# Designing an antibody Fv against a Streptomyces DUF6233 domain-containing protein

Target sequence: MRTRRLPGRPPQPAPGWVVRPAPERRGRTVVHDAACRHAAGGGTELGTQEAMDALMRDGARACTDCDAAAVLVPALELGQGHG

Starting Fv: VH: EVQLVQSGAEVKKPGASVKVSCKASGYNITKKATYWVRQAPGQGLEWIGEIFLEDDEKNFNEKFKSRATLTVDTSTSTAYLELSSLRSEDTAVYYCARGSRLDYWGQGTLVTVSS VL: DIQMTQSPSSLSASVGDRVTITCKASQNVGLNLAWFQQKPGKAPKGLIRSITTLESGVPSRFSGSGSGTDFTLTISSLQPEDFATYYCQQGGSDPITFGQGTKVEIK

In silico complex, binder last:
Amino acid sequence: MRTRRLPGRPPQPAPGWVVRPAPERRGRTVVHDAACRHAAGGGTELGTQEAMDALMRDGARACTDCDAAAVLVPALELGQGHG
Amino acid sequence: EVQLVQSGAEVKKPGASVKVSCKASGYNITKKATYWVRQAPGQGLEWIGEIFLEDDEKNFNEKFKSRATLTVDTSTSTAYLELSSLRSEDTAVYYCARGSRLDYWGQGTLVTVSS
Amino acid sequence: DIQMTQSPSSLSASVGDRVTITCKASQNVGLNLAWFQQKPGKAPKGLIRSITTLESGVPSRFSGSGSGTDFTLTISSLQPEDFATYYCQQGGSDPITFGQGTKVEIK
Repeated sequence: MRTRRLPGRPPQPAPGWVVRPAPERRGRTVVHDAACRHAAGGGTELGTQEAMDALMRDGARACTDCDAAAVLVPALELGQGHG
Repeated sequence: EVQLVQSGAEVKKPGASVKVSCKASGYNITKKATYWVRQAPGQGLEWIGEIFLEDDEKNFNEKFKSRATLTVDTSTSTAYLELSSLRSEDTAVYYCARGSRLDYWGQGTLVTVSS
Repeated sequence: DIQMTQSPSSLSASVGDRVTITCKASQNVGLNLAWFQQKPGKAPKGLIRSITTLESGVPSRFSGSGSGTDFTLTISSLQPEDFATYYCQQGGSDPITFGQGTKVEIK
């Protein structure tokens, strides 16, 4: 598990992404942009590589309402090849 | 290109209901949330609620929750807001807007509630 | 509910002026802070999302800053088309709330 913020440091302006359980289906996960209001119910903050890794797991999807799908899915296709 | 086109102005009496439509084109309505916001004459913006089919979610401002119904007809790409038990304070321009970023807005629908 | 308080409620300015509008949230809203422009008879138009990110097509004279509860919209050199009402908006906590607006008028 990743530490979200070190004590005594100012907040990092952009961890980038959040992963949480998909609200519509048990056992599935969804990755959001860190500013996405659909992530307001909580989740785990991720950097970009961690978010791409999370999307490669079975049952993961990228939120289409925020930047997650538009940014991360093409990045996976260009940089990672087929997984 | 993305467009949201709303139904025309309505005049209603107190106690009636109104149903405002918002036809979306240029994107898949199931893949973006649809937000409803209103603005009374000379006033600021007030959120009514949202519907997001991908997450199977509807969320409402508690002020409206008992009177507002949000639906989407995917076959026509049209979102609807129905507001019941209208009062004069509900006189406003009603807007639909797309996505968590509210990046595209309909032109607005004036609903006038008067005796 | 998170209250969003804008300052000032209105201001008069000339073309070329630097304009600063502030927005204070009653609680931390994280990154979910946006700014909108509205002209009379028109729908609001998004200017800035996520505190600092300009929406597509928005001129670079617009900028956003801030964190936590205190946020600022700056117009570096006011243009004739910038006379409008500006709203901040938070979506980090339900209900979504807007500031009361700041009207920017011609001096």

Every structure and effect described here is computed by modelling the interface, and none is measured. Numbering is sequential along each chain, with H: and L: marking the antibody's heavy and light chains and no prefix marking the target.

## The loops facing Ala35, Arg37 and Asp65

The first candidate combines H:Phe52Leu + H:Gly99Arg + L:Leu31Phe + L:Asn32Tyr, and the modelled interaction gets much weaker. In the starting design, H:Phe52 rests against His38, Cys63 and Asp65, while H:Gly99 only grazes Asp65. In CDR-L1, L:Leu31 covers Ala34 and Ala35, and L:Asn32 hydrogen-bonds to the Ala35 backbone. Three mutations add bulk, so crowding is plausible, but the variant has no reliable pose to confirm it. The starting design remains the running best.

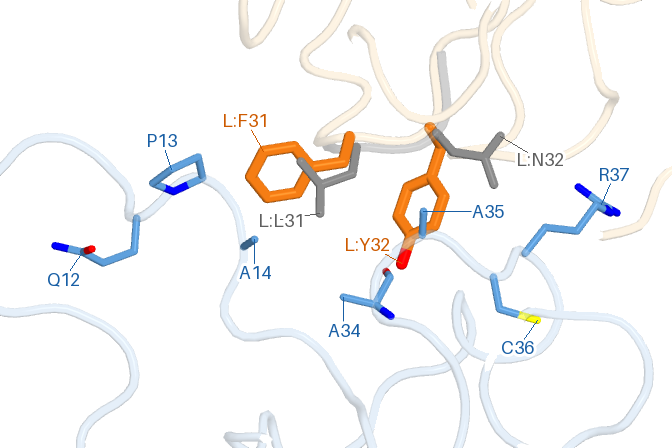
L:Asn32Tyr and L:Leu31Phe are overlaid on the earlier pose near Ala34, Ala35 and Arg37, with old side chains gray, new ones orange and target residues blue. Dashes in these pictures mark polar contacts in a single prediction; the text goes by what most predictions agree on, which may be fewer bonds.

With H:Lys32Arg + H:Tyr35Phe, both in CDR-H1, the modelled interaction gets stronger. The lysine lay against Asp65 and hydrogen-bonded to the Thr64 backbone. Arginine instead forms a salt bridge with Asp65, a pairing suited to its broad, charged tip. H:Phe35 stays against Arg37 without the tyrosine's hydrogen bond. Elsewhere, H:Ser100 gains contact with Arg37 and H:Glu54 loses its bond to the Thr64 backbone. The salt bridge is a likely contributor, though the mutations are not separated. Both enter the running best.

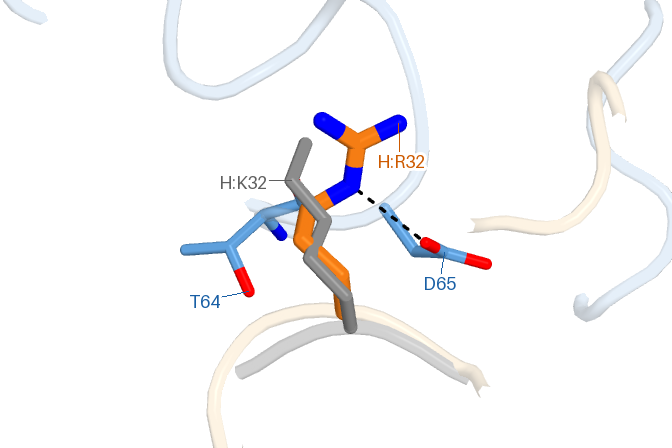
H:Lys32Arg is shown beside Thr64 and Asp65.

## Heavy-chain position 32 and the surrounding loops

Next comes H:Arg32Phe + H:Ala33Arg + H:Asn59Gln + L:Asp94Lys, which makes the modelled interaction far weaker. Phenylalanine cannot keep the Asp65 salt bridge, and L:Lys94 puts a positive charge where an aspartate paired with Arg37. H:Ala33, whose backbone bonds to Asp65, also grows considerably, while H:Asn59 was only at the fringe of Arg37. The charge changes are natural suspects, but no dependable pose emerges.

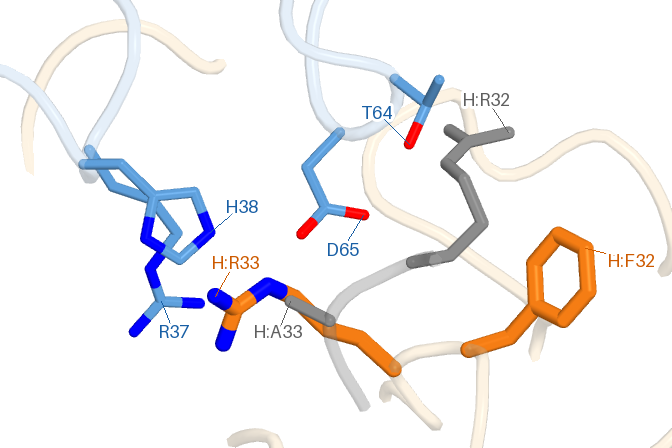
H:Ala33Arg and H:Arg32Phe appear with Arg37, His38, Thr64 and Asp65.

On its own, H:Arg32Ile leaves the modelled interaction much weaker. Isoleucine is short, branched and nonpolar, with nothing to offer the Asp65 carboxylate. This one mutation is enough to make the placement of the whole Fv uncertain.

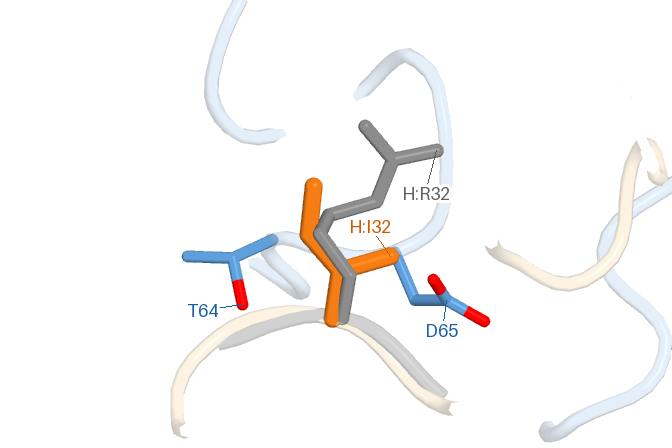
H:Arg32Ile is overlaid on the earlier pose beside Thr64 and Asp65.

H:Arg32His follows, and the modelled interaction weakens sharply, again without a settled pose. Histidine can hydrogen-bond, but it is shorter than arginine and mostly uncharged at neutral pH. Since lysine and arginine both support a defined complex, this position seems to need reach and positive charge.

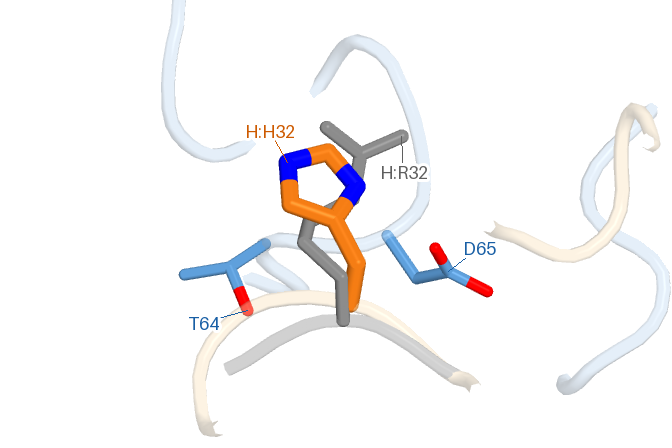
H:Arg32His is drawn with Thr64 and Asp65.

For H:Arg32Tyr + H:Phe35Tyr + H:Ser100Ala + L:Asp94Thr, the modelled interaction is far weaker. H:Tyr35 restores the starting residue beside Arg37, and alanine removes the CDR-H3 hydroxyl that bonded to Asp65. The other mutations remove charged partners of Asp65 and Arg37. Losing H:Arg32 might be enough, but the uncertain structure cannot apportion blame.

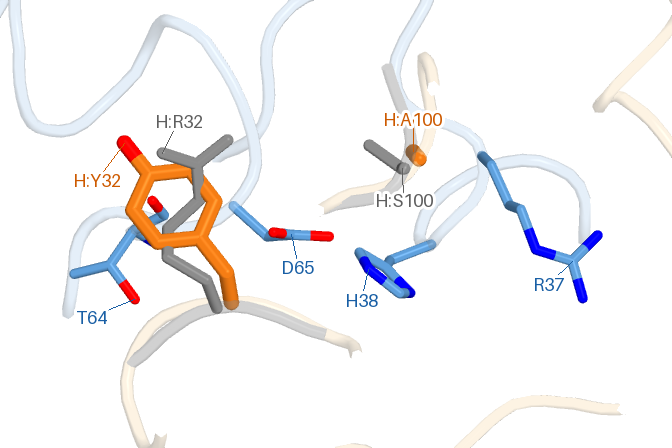
H:Ser100Ala and H:Arg32Tyr are placed on the earlier pose near Arg37, His38, Thr64 and Asp65.

The set H:Arg32Leu + H:Glu50Asp + H:Glu54Tyr + H:Ser100Asn greatly weakens the modelled interaction. Besides giving up the arginine, it shortens the acid that reaches Arg37 and replaces H:Glu54, a partner of Arg61 and Thr64. Asparagine also needs more room than serine between Arg37 and Asp65. Any of these could matter, and no trustworthy pose is found.

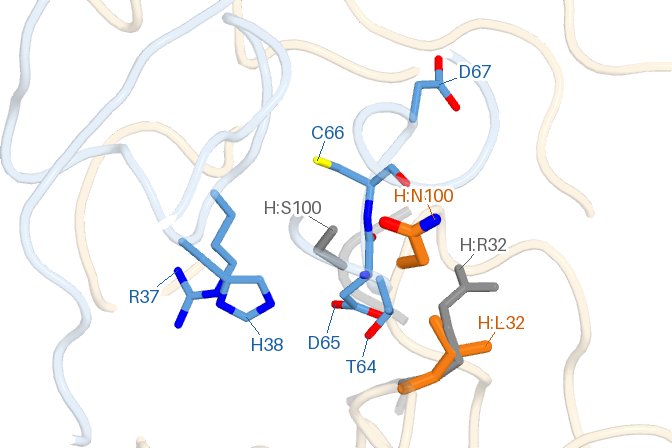
H:Ser100Asn and H:Arg32Leu are superimposed on the earlier pose by Arg37, His38, Asp65 and Asp67.

Pairing H:Arg32Gly + L:Gly92Asp produces a much weaker modelled interaction and no well-defined complex. Glycine leaves no side chain to meet Asp65, while the aspartate lands in CDR-L3, where L:Gly92 only brushed Ala40. The result fits the apparent need for a long, basic residue at H:32 and says little about L:92.

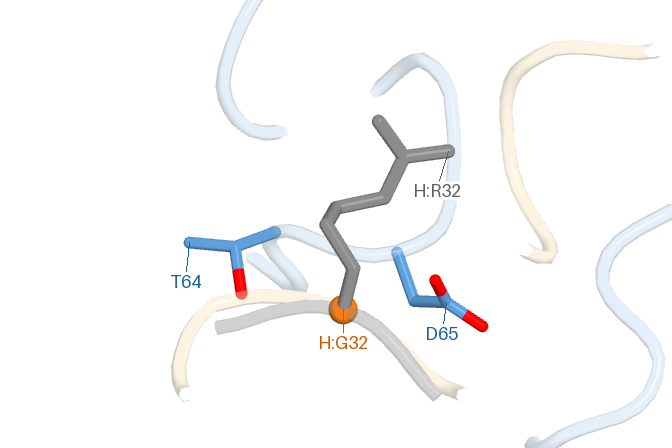
H:Arg32Gly is laid onto the earlier pose next to Thr64 and Asp65.

## CDR-H2 and CDR-L3

Under H:Ala33Leu + H:Glu54Asp + L:Arg49Gly + L:Gly92Ile, the modelled interaction becomes far weaker. The framework residue L:Arg49 had a salt bridge to Asp67 that glycine cannot make. The shorter H:Asp54 may struggle to reach Arg61 and Thr64, and bulk is added near Asp65 and Ala40. With the pose unresolved, these remain possibilities.

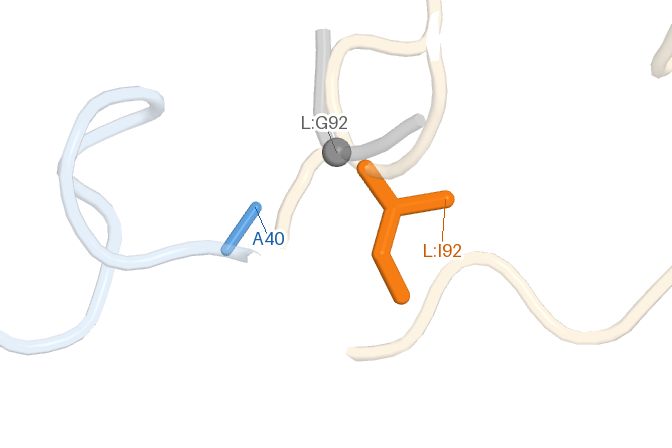
L:Gly92Ile is overlaid on the earlier pose near Ala40.

The candidate H:Lys31Asn + H:Glu54Trp + H:Asp55Asn + L:Gly92Tyr has a much weaker modelled interaction. H:Lys31 lay along Thr64 and bonded to it through its backbone, and tyrosine adds a ring near Ala40. H:Glu54 and H:Asp55 both formed salt bridges with Arg61. Neutralizing them may cost more than is gained by easing the repulsion between H:Asp55 and Glu24, although there is no reliable structure to check.

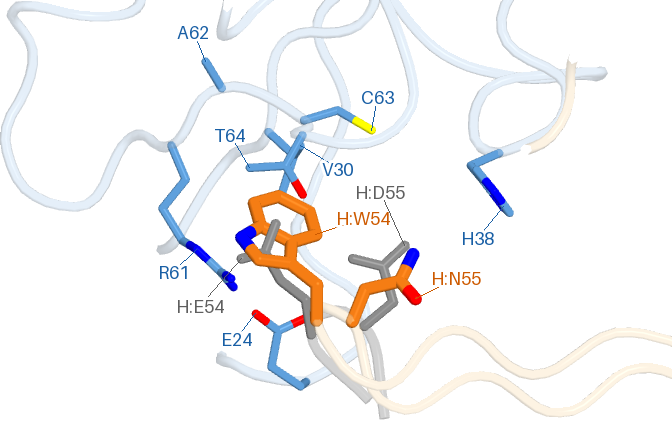
H:Glu54Trp and H:Asp55Asn are shown with Glu24, His38, Arg61 and Thr64.

Introducing H:Phe35Asp + H:Asp56Phe + H:Glu57Leu + L:Gly91Leu weakens the modelled interaction severely, leaving the Fv without a clear placement. The two CDR-H2 acids only skimmed Glu24, Pro23 and His38. More centrally, the ring against Arg37 disappears, and L:Gly91, whose backbone bonds to Arg37, acquires a large side chain. A new acid near an arginine sounds attractive, but it may not compensate for reshaping the pocket.

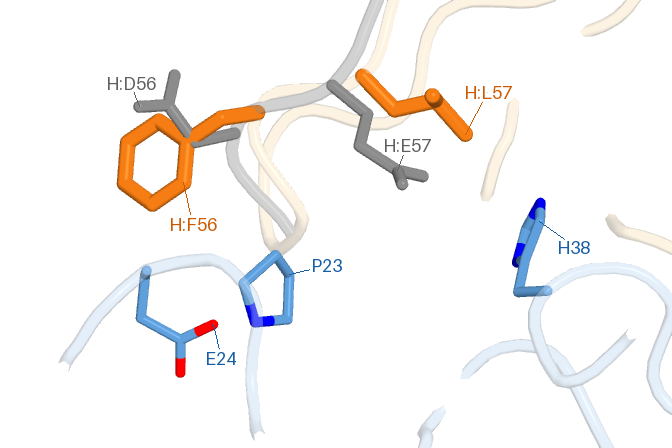
H:Asp56Phe and H:Glu57Leu appear beside Pro23, Glu24 and His38.

## The rim of the Arg37 pocket and nearby positions

With L:Asn32Val alone, the modelled interaction gets stronger. The asparagine's hydrogen bond to the Ala35 backbone gives way to valine lying against Arg37. H:Ser100 also gains contact with His38, and H:Asp56 with Glu24. Arginine has a hydrocarbon stem as well as a charged tip, and a compact nonpolar neighbour probably suits it. This candidate becomes the running best.

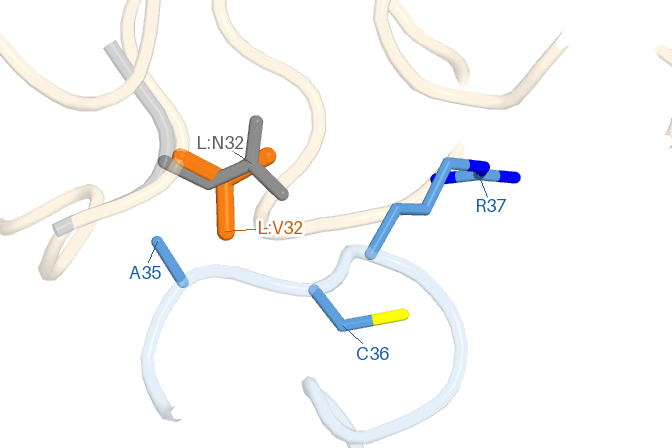
L:Asn32Val is shown with Ala35, Cys36 and Arg37.

After H:Lys58Ile, the modelled interaction is essentially unchanged. Neither side chain at this CDR-H2 position makes lasting contact with the target, which may explain why losing a charge matters so little. The lysine stays.

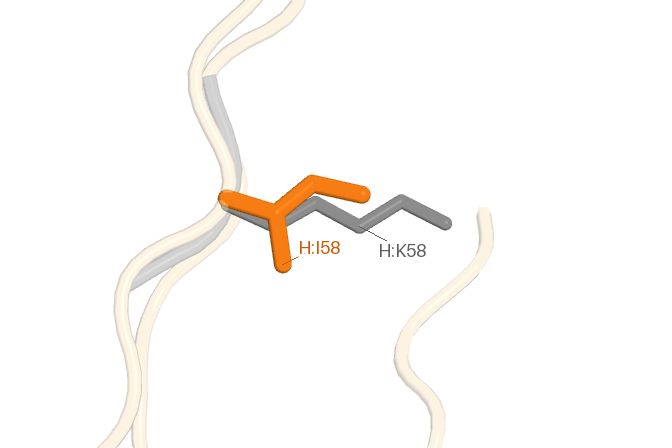
H:Lys58Ile is shown with no target residue close enough to draw.

Combining H:Glu57Thr + H:Ser100Ala + L:Gly92Tyr + L:Ile96Val strengthens the modelled interaction. L:Tyr92 spreads over Ala40 and Gly41, where glycine hardly reached the target, and L:Val96 keeps the contact with Arg37. H:Ala100 gives up the hydroxyl's bonding to Asp65 but retains its backbone hydrogen bond and stays against Arg37 and His38. H:Thr57 largely withdraws from Pro23.

The tyrosine's added surface is a plausible gain, though no mutation is isolated. Both it and H:Ala100 appeared in much weaker candidates, so a poor combination need not condemn each member. All four join the running best.

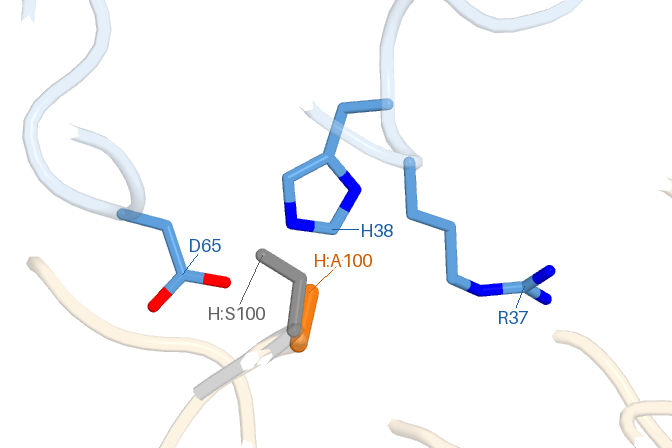
H:Ser100Ala is drawn among Arg37, His38 and Asp65.

L:Leu33Phe leaves the modelled interaction about where it was. Although it follows L:Val32 in CDR-L1, neither leucine nor phenylalanine steadily touches the target. The larger ring seems tolerated, but is not carried forward.

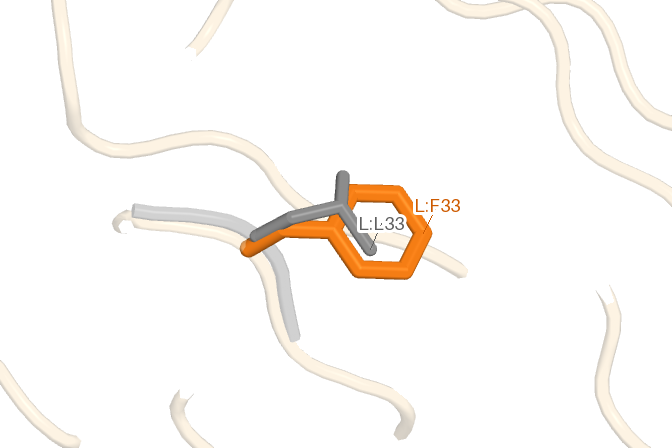
L:Leu33Phe is pictured with no target residue near enough to include.

In CDR-L2, L:Ile51Thr makes the modelled interaction much weaker. Neither residue has a persistent target contact, yet L:Leu31 loses Ala34 and Ala35, and L:Val96 loses Arg37. The isoleucine may support the neighbouring loops in a way that the smaller, more polar threonine cannot. It stays in the running best.

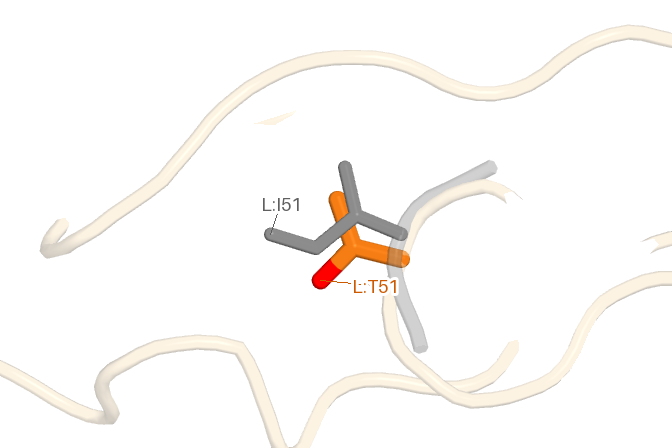
L:Ile51Thr is shown without target residues, as none lies close enough.

With H:Glu50His + H:Phe52Gln, the modelled interaction is far weaker. Histidine removes the acid paired with Arg37, and glutamine replaces the ring against His38 and Asp65 with a flexible amide. No credible pose remains, and the two effects cannot be separated.

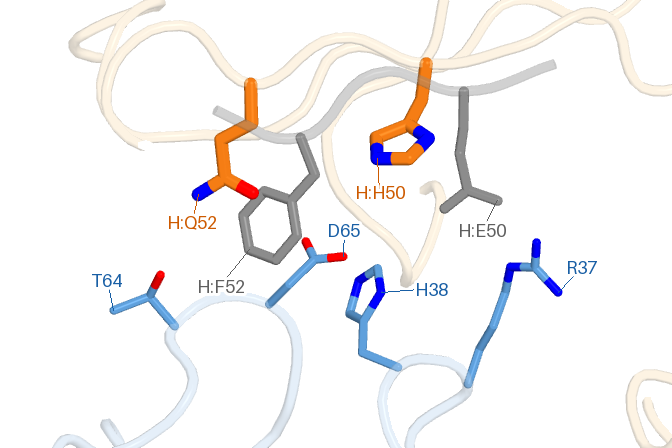
H:Phe52Gln and H:Glu50His are overlaid on the earlier pose near Arg37, His38, Thr64 and Asp65.

## What this target wants from a binder

The best design carries H:Lys32Arg + H:Tyr35Phe + H:Glu57Thr + H:Ser100Ala + L:Asn32Val + L:Gly92Tyr + L:Ile96Val. Its modelled interaction is far stronger than at the start, and its interface is predicted with confidence.

Final Fv: VH: EVQLVQSGAEVKKPGASVKVSCKASGYNITKRATFWVRQAPGQGLEWIGEIFLEDDTKNFNEKFKSRATLTVDTSTSTAYLELSSLRSEDTAVYYCARGARLDYWGQGTLVTVSS VL: DIQMTQSPSSLSASVGDRVTITCKASQNVGLVLAWFQQKPGKAPKGLIRSITTLESGVPSRFSGSGSGTDFTLTISSLQPEDFATYYCQQGYSDPVTFGQGTKVEIK

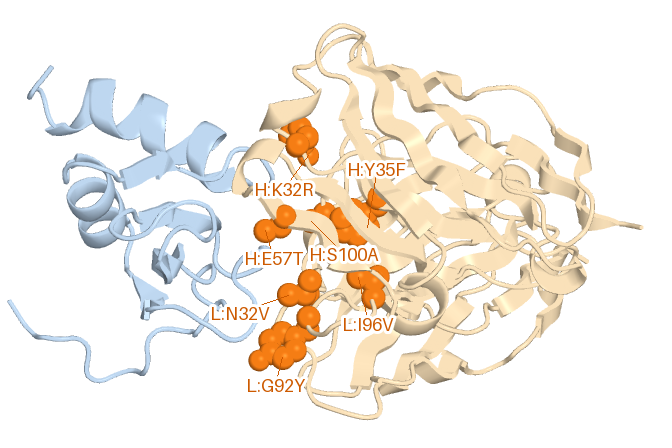
The final complex has the target in pale blue, the binder in pale orange and the side chains that differ from the start as orange spheres.

The predictions favor a pocket for Arg37 that combines charge with nonpolar walls. H:Glu50 and L:Asp94 supply the acids, L:Gly91 a backbone hydrogen bond, and H:Phe35, H:Ala100, L:Val32 and L:Val96 the lining. Of these, only the benefit of L:Val32 is shown in isolation.

At Asp65, they favor a long, basic side chain at H:32, where the final arginine also bonds to the Thr64 backbone. Small residues at H:33 and H:100 add backbone hydrogen bonds, and H:Phe52 covers Asp65 and His38.

Farther out, the favored design meets Arg61 with the acids H:Glu54 and H:Asp55, Thr64 with H:Lys31 and H:Glu54, and Asp67 with H:Arg101 and L:Arg49. L:Leu31 covers Ala34 and Ala35, and the ring of L:Tyr92 covers Ala40 and Gly41.

The predictions argue most clearly against replacing H:Arg32 with a shorter, uncharged residue, and against threonine at L:51, even though that position lies off the contact surface. They also disfavor removing the acids facing Arg37 and Arg61 or adding bulk at H:33 and L:91, though that evidence comes only from combined mutations.